A binder to this site on a bacterial MmcQ/YjbR family DNA-binding protein faced a problem of mixed chemistry. Nonpolar side chains and tyrosines lay among histidines, amides and basic residues, spread over strands and loops. Covering such a surface means shielding its greasy parts from water while giving any buried polar groups new hydrogen-bonding partners.

Target sequence: MKYGQDPRLSQLTEICLALPEAVRCDQGQHAAFTVRKKNFAYFLNDHHGDGIVSVCAKALPGENSALIAAHPQKFYLPAYVGPRGWVGLRLDRGKIDWNEVRDLITASYLQVAPKRLAAQVEEGLG

Starting nanobody: DVQLVESGGGLVQPGGSLRLSCAASGFTSSIGESGWFRQAPGKEREFIGSIIVPGGRAFYAVSEKGRFTISRDNSKNTLYLQMNSLRPEDTAVYYCAANPKDEDPLYYYWGQGTLVTVSS

Folding the sequences together gives this model.
Amino acid sequence: MKYGQDPRLSQLTEICLALPEAVRCDQGQHAAFTVRKKNFAYFLNDHHGDGIVSVCAKALPGENSALIAAHPQKFYLPAYVGPRGWVGLRLDRGKIDWNEVRDLITASYLQVAPKRLAAQVEEGLG
Amino acid sequence: DVQLVESGGGLVQPGGSLRLSCAASGFTSSIGESGWFRQAPGKEREFIGSIIVPGGRAFYAVSEKGRFTISRDNSKNTLYLQMNSLRPEDTAVYYCAANPKDEDPLYYYWGQGTLVTVSS
């Protein structure tokens, strides 16, 4: 598969780059999304050979475990960042709920962005 | 101490070939992915290709398809970049990078780079 032609990455990019000062940084078949150099999301494609295509984002405290327990077929604990409160949402299983992805991304962004930028996003949630 | 050391760069004429090597040492866990990047003067660093260590599957940037091949010698913990049909536009500092399994998913360790100059 040619890197950069995945429609899931394209849709995720549209969601992430709608947030103030968000930047996409590609690394191989993966991408990181940052605000002021702090990661708020990853697109991972077969990361370290795991066979998963996903978006990873920082959940609220305790919520990554709750999401995984409630929906283990689509949420998982990503390596390394999972113990730090991140959750993986599979994009390789069935129909993707892009509203759910947007909500996850927004919640992650609000946790890592500077207060001024977070306030801009919160005003837009109106 | 983690180190990535590139070698094999140099001056080559258009149409020529070079093979770059990247020796990895000092990692406390296995490397999960590694890859090649380059930076031409005045330009941002660009992705060339990567290789997943389990199974050896490679991914390439669209722009250089067919001219460059990434491979890895697991017994020597060495990553290679075979570059064929070189053009003056390939002139750049070439960097290898690696993501070990015990790090943030996209946290890469970087080498110091090796210069490739393609000039007639």

All structures and binding outcomes described here were computed, not measured. Residues are numbered sequentially along each chain, not by an antibody scheme.

In the starting model, the binder's CDR3 laid P105 and L106 against target Y42 and L44, while its D104 hydrogen-bonded to Y42. E33 in CDR1 engaged target H30 and H48, and R57 in CDR2 formed a salt bridge with target D46. Each candidate was made from the best design so far, called the reference, and compared with it.

## Candidate 1: G32N and P105I

Combining G32N in CDR1 with P105I in CDR3 made the nanobody more likely to bind, by the model. The glycine had only grazed target H48, whereas the asparagine rested against target Y80. Isoleucine kept the proline's contacts with target Y42, L44 and V81 and added C56, and the backbone hydrogen bond at this position moved from target H47 to Y42.

The pose shifted too. Binder E33 left target H30 and the backbone of H48 to hydrogen-bond with the H48 and Y80 side chains, and binder F59 came against H48. Isoleucine offers a branched nonpolar surface and the backbone NH that proline lacks, which may have suited this patch, but the credit could not be divided between the replacements. Both entered the reference.

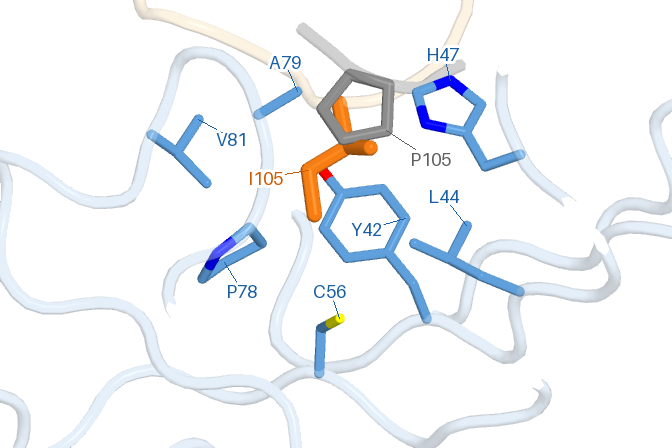
P105I is shown with the old side chain in gray, the new one in orange, and target residues including Y42, L44, C56 and V81 in blue. Each close-up shows one of several predicted models, with close polar atoms joined by dashes; the text goes by what most predictions agree on, which may be fewer bonds.

## Candidate 2: E33W

With E33W in CDR1, predicted binding became far less likely. The glutamate had hydrogen-bonded to target H48 and Y80, and the tryptophan variant could not be placed reliably on the target. A bulky indole cannot accept hydrogen bonds as a carboxylate does, so both size and chemistry may have counted against it.

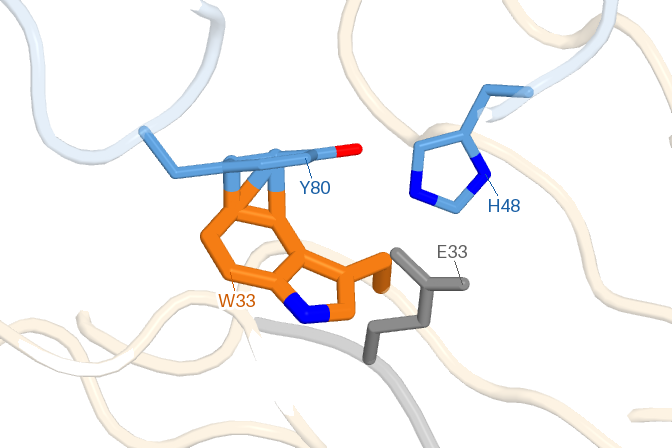
E33W is shown beside target H48 and Y80.

## Candidate 3: D102E and E103D

The CDR3 pair D102E and E103D left the design much less likely to bind in the model. In the reference, the backbone of D102 hydrogen-bonded to target R84, and E103 lightly brushed target V81. No dependable pose emerged after the swap. Net charge was unchanged, which suggested that side-chain length mattered at one or both positions, perhaps for the shape of the loop.

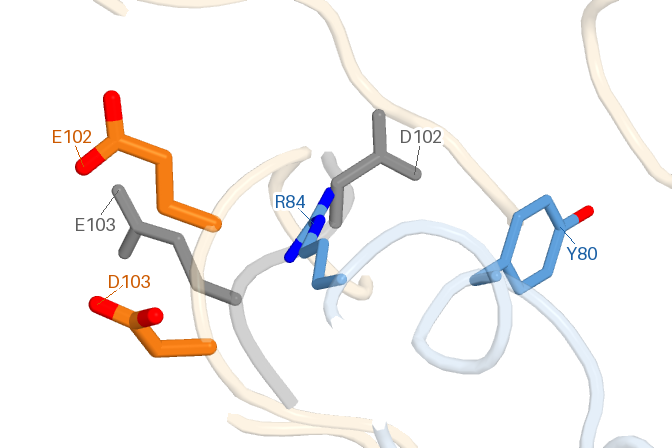
D102E and E103D appear with target Y80 and R84.

## Candidate 4: D104S

D104S, also in CDR3, raised the modelled likelihood of binding. Aspartate had lain against target Y42 and hydrogen-bonded to both it and target N39. Serine kept only the bond to Y42, while binder L106 gained contact with target A31. A small neutral hydroxyl may have served the tyrosine without the cost of stripping water from a charge. S104 was carried forward.

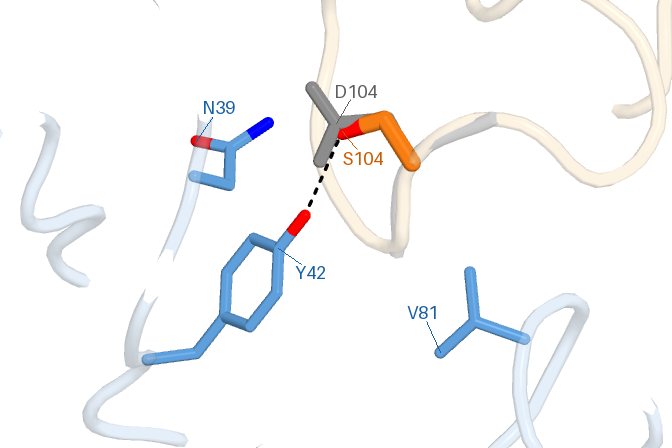
D104S is drawn with target N39, Y42 and V81.

## Candidate 5: L106Q

The model judged the CDR3 replacement L106Q far less likely to bind. Leucine had nestled among target Q27, H30, A31, Y42 and L44, all on strands, and with glutamine the complex had no well-defined arrangement. The probable cost was putting a polar amide where a hydrocarbon had covered the tyrosine ring and the nonpolar side chains beside it.

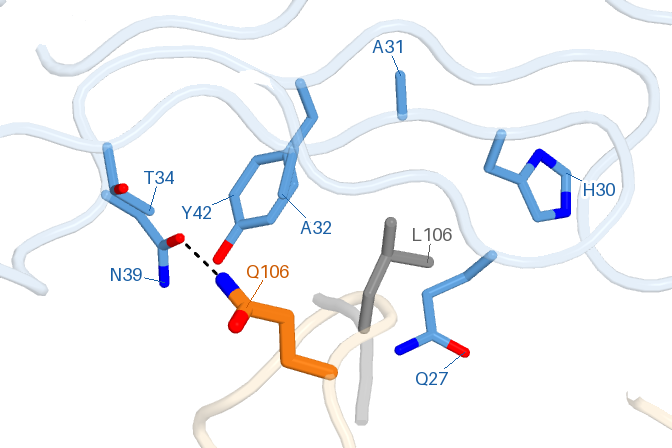
L106Q is shown with target residues including Q27, H30, A31 and Y42.

## Candidate 6: F59W

In CDR2, F59W made binding less likely by the model. Tryptophan leaned on target H48 as phenylalanine had. The larger ring found no new partner, though the contacts did not show why it fared worse. The reference kept F59.

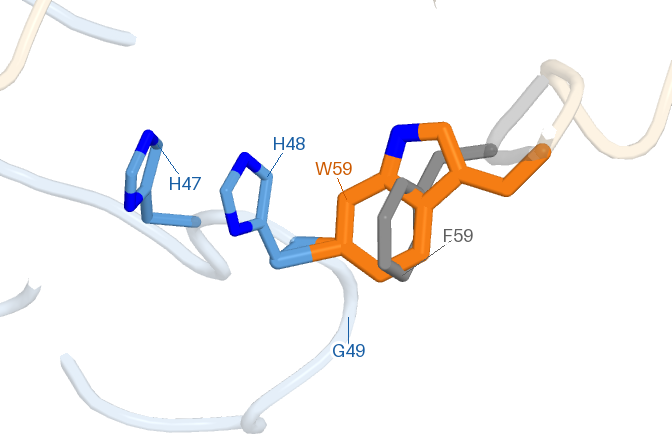
F59W appears next to target H47, H48 and G49.

## Candidate 7: N32H and L106I

A candidate carrying N32H in CDR1 and L106I in CDR3 was predicted to be much less likely to bind. The asparagine had met target Y80, and the leucine had covered the strand surface around target Y42 and L44. The new pose was too uncertain to interpret. Isoleucine branches closer to the backbone than leucine and may have fitted poorly, but the histidine could equally have been responsible.

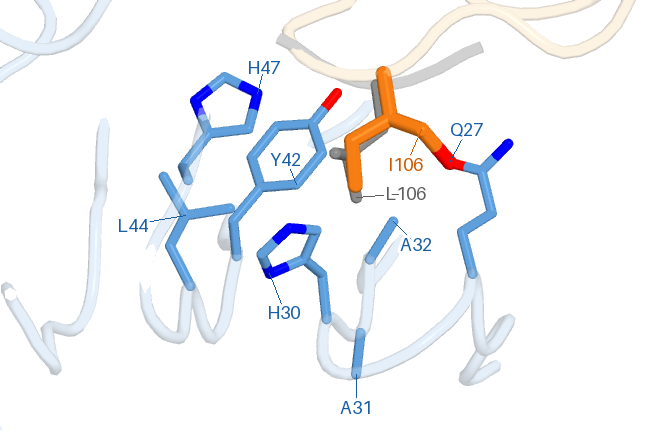
L106I is drawn among target residues including Q27, H30, Y42 and L44.

## Candidate 8: L106S

L106S sharply lowered the computed likelihood of binding. The leucine had reached from target Q27 and H30 to Y42 and L44, and without it the model found no convincing placement. Serine is much smaller than glutamine, but both are polar, so the two results pointed to a need for nonpolar bulk at this CDR3 position.

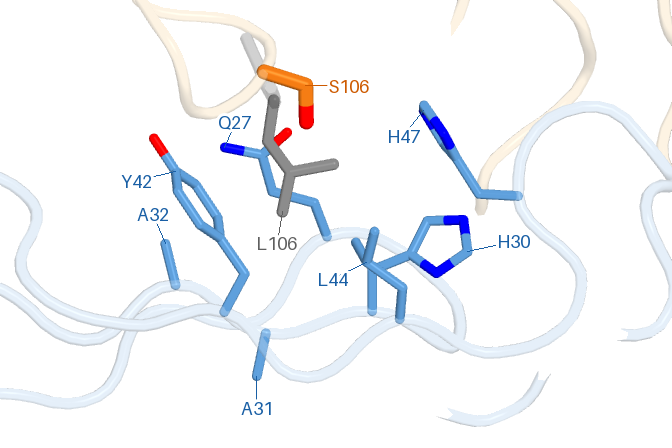
The L106S variant is laid onto the earlier design's pose, with target residues including Q27, H30, Y42 and L44.

## Candidate 9: F59R

Binding was far less likely, by the model, after F59R. Arginine still lay against target H48, but elsewhere the binder's framework F37 and CDR3 Y107 both lost contact with target Q27. A flexible cation in place of the CDR2 phenyl ring may have altered how the nanobody was seated, with effects beyond its own partner.

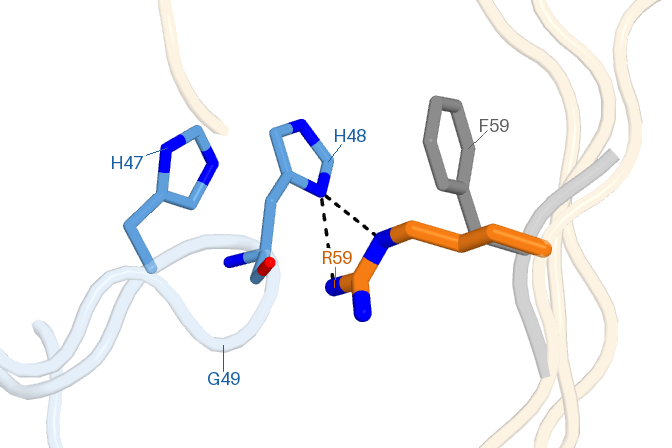
F59R is shown with target H47, H48 and G49, with the old binder laid onto the new pose.

## Candidate 10: F59Q

At the same position, F59Q gave a design less likely to bind in the model. Glutamine made only glancing contact with target H48, where phenylalanine had sat against it. With a larger ring, a cation and a neutral amide all disfavored, a compact nonpolar ring seemed the best match for this histidine.

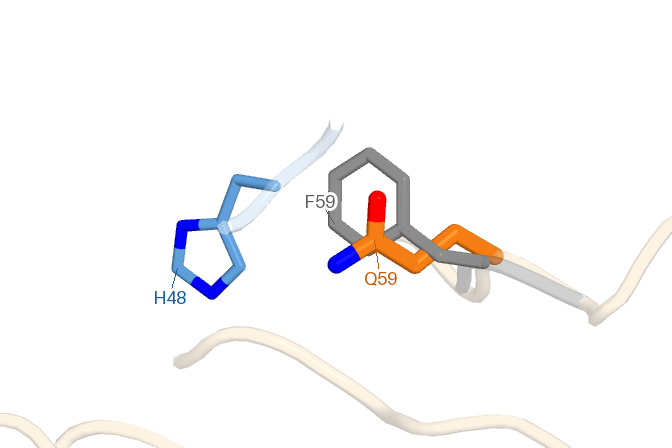
F59Q appears beside target H48, with the old binder superimposed on the new pose.

## Candidate 11: S30G

The CDR1 replacement S30G came out as more likely to bind, according to the model. Neither serine nor glycine had lasting contact with the target, and the backbone hydrogen bond from binder D102 to target R84 was lost. The contacts therefore did not explain the gain, although glycine might have allowed CDR1 a more comfortable backbone conformation. This candidate became the reference.

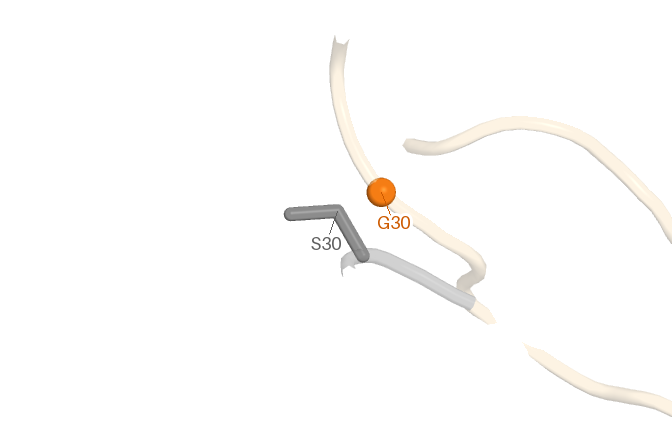
S30G is shown with no target residue close enough to be drawn.

## Candidate 12: K101G

K101G in CDR3 brought a large fall in the predicted likelihood of binding. Neither residue engaged the target consistently, and the only contact change was that binder D102 settled against target R84. That hardly accounted for the result. The lysine may have mattered indirectly, through its charge or by restraining the loop more than glycine did.

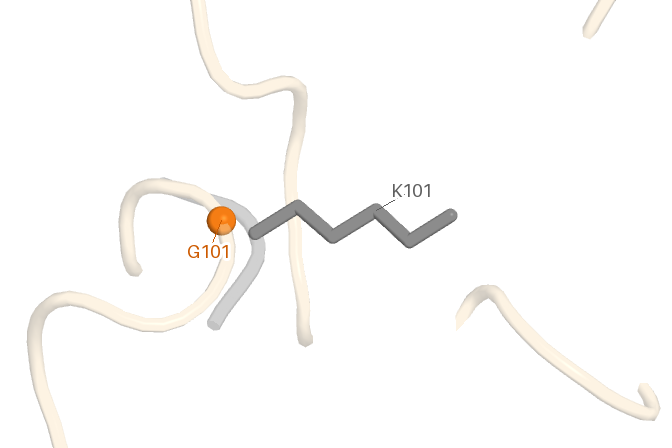
K101G is drawn alone, as no target residue lies near enough to include.

## Candidate 13: D102G

One residue along, D102G was less likely to bind than the reference, by the model. Aspartate had skimmed target Y80, V81 and R84, while glycine restored the backbone hydrogen bond to R84. Regaining that bond was not enough, possibly because it came with a looser CDR3 and no negative charge near the arginine.

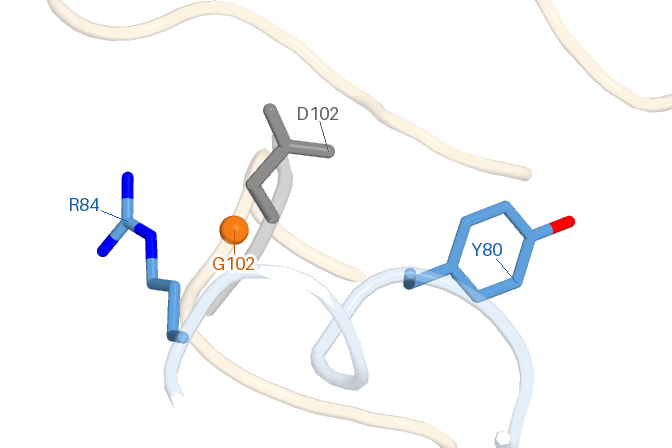
D102G is shown with target Y80 and R84.

## Candidate 14: E33Q

The model rated E33Q much less likely to bind. Glutamine preserved the hydrogen bonds from CDR1 to target H48 and Y80, though its close packing moved from H48 to Y80. Because the two side chains are nearly the same shape, the result suggested that the carboxylate itself mattered, perhaps as a stronger hydrogen-bond acceptor. That reading also fitted E33W.

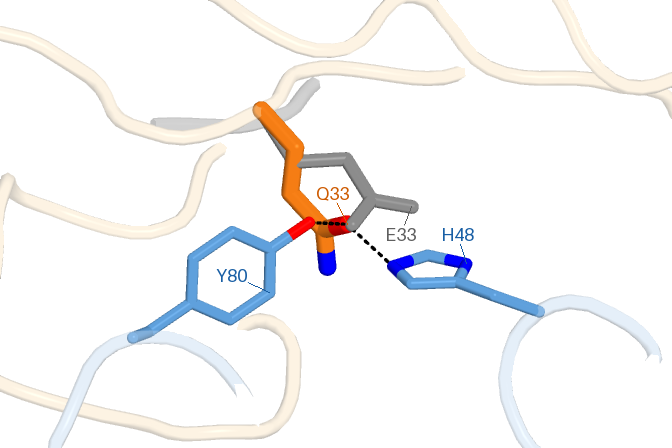
E33Q appears with target H48 and Y80.

## Candidate 15: L106Q in the G30 background

L106Q, now made in the reference containing G30, again left predicted binding far less likely. Leucine had still contacted target Q27, H30, A31, Y42 and L44, and the glutamine variant again lacked a trustworthy pose. The change in CDR1 had apparently not eased the need for a nonpolar side chain here.

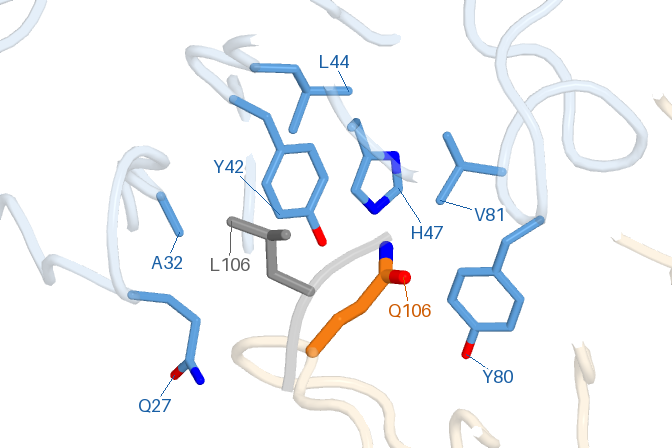
L106Q is drawn with target residues including Q27, A32, Y42 and L44.

## Candidate 16: K101G and D102G

Together, K101G and D102G made the nanobody less likely to bind, by the model. G101 just reached target R84, where lysine had had no regular partner. G102 traded the aspartate's faint contacts with target Y80, V81 and R84 for a backbone hydrogen bond to R84. The setback was smaller than for K101G alone, so the effects were not simply additive, and the contacts did not settle why. Neither replacement was kept.

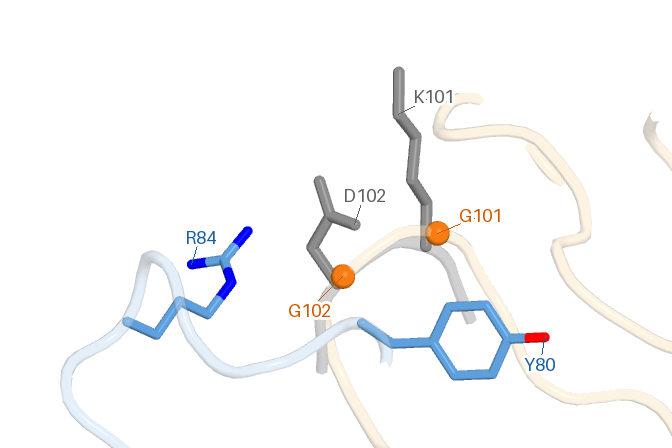
K101G and D102G are shown beside target Y80 and R84.

## The final design

The best design overall was candidate 11, carrying S30G, G32N, D104S and P105I. By the model it was far more likely to bind than the starting nanobody, and its interface was predicted with moderate confidence.

Final sequence: DVQLVESGGGLVQPGGSLRLSCAASGFTSGINESGWFRQAPGKEREFIGSIIVPGGRAFYAVSEKGRFTISRDNSKNTLYLQMNSLRPEDTAVYYCAANPKDESILYYYWGQGTLVTVSS

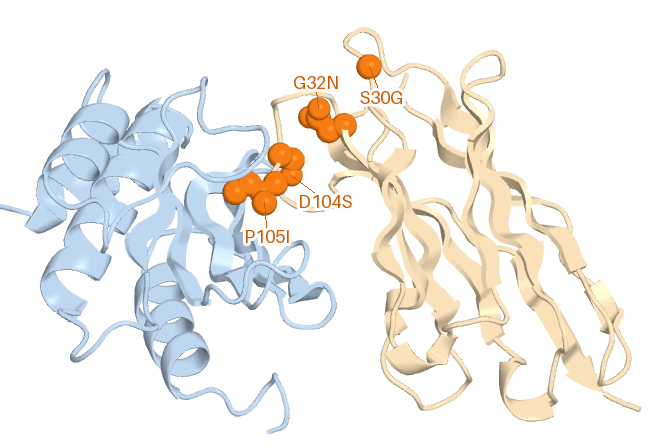
The whole final complex is shown with the target in pale blue, the binder in pale orange, and the side chains that differ from the start as orange spheres.

## What this target wanted from a binder

The predictions favored a nonpolar CDR3 center over target Y42 and L44. Leucine at binder position 106 extended this toward target Q27, H30 and A31. Isoleucine at 105 reached target C56, P78 and V81 and hydrogen-bonded to Y42 through its backbone. Beside them, a small neutral serine at 104 was preferred to aspartate as a partner for Y42.

At the target's loops, the model favored a carboxylate at binder position 33, bridging target H48 and Y80, and phenylalanine at 59 against H48. Binder N32 rested on Y80, though its benefit was seen only together with I105. Other contacts went untested: binder I52 with target H48, binder Y107 and W110 with target Q27, and binder Y108 with target K37.

The predictions argued against polar residues at binder position 106, loss of the charge at 33, and larger or polar side chains at 59. Glycine was favored at 30 in CDR1 but disfavored at 101 and 102 in CDR3, where the binder's original K101, D102 and E103 fared best despite having little contact with the target.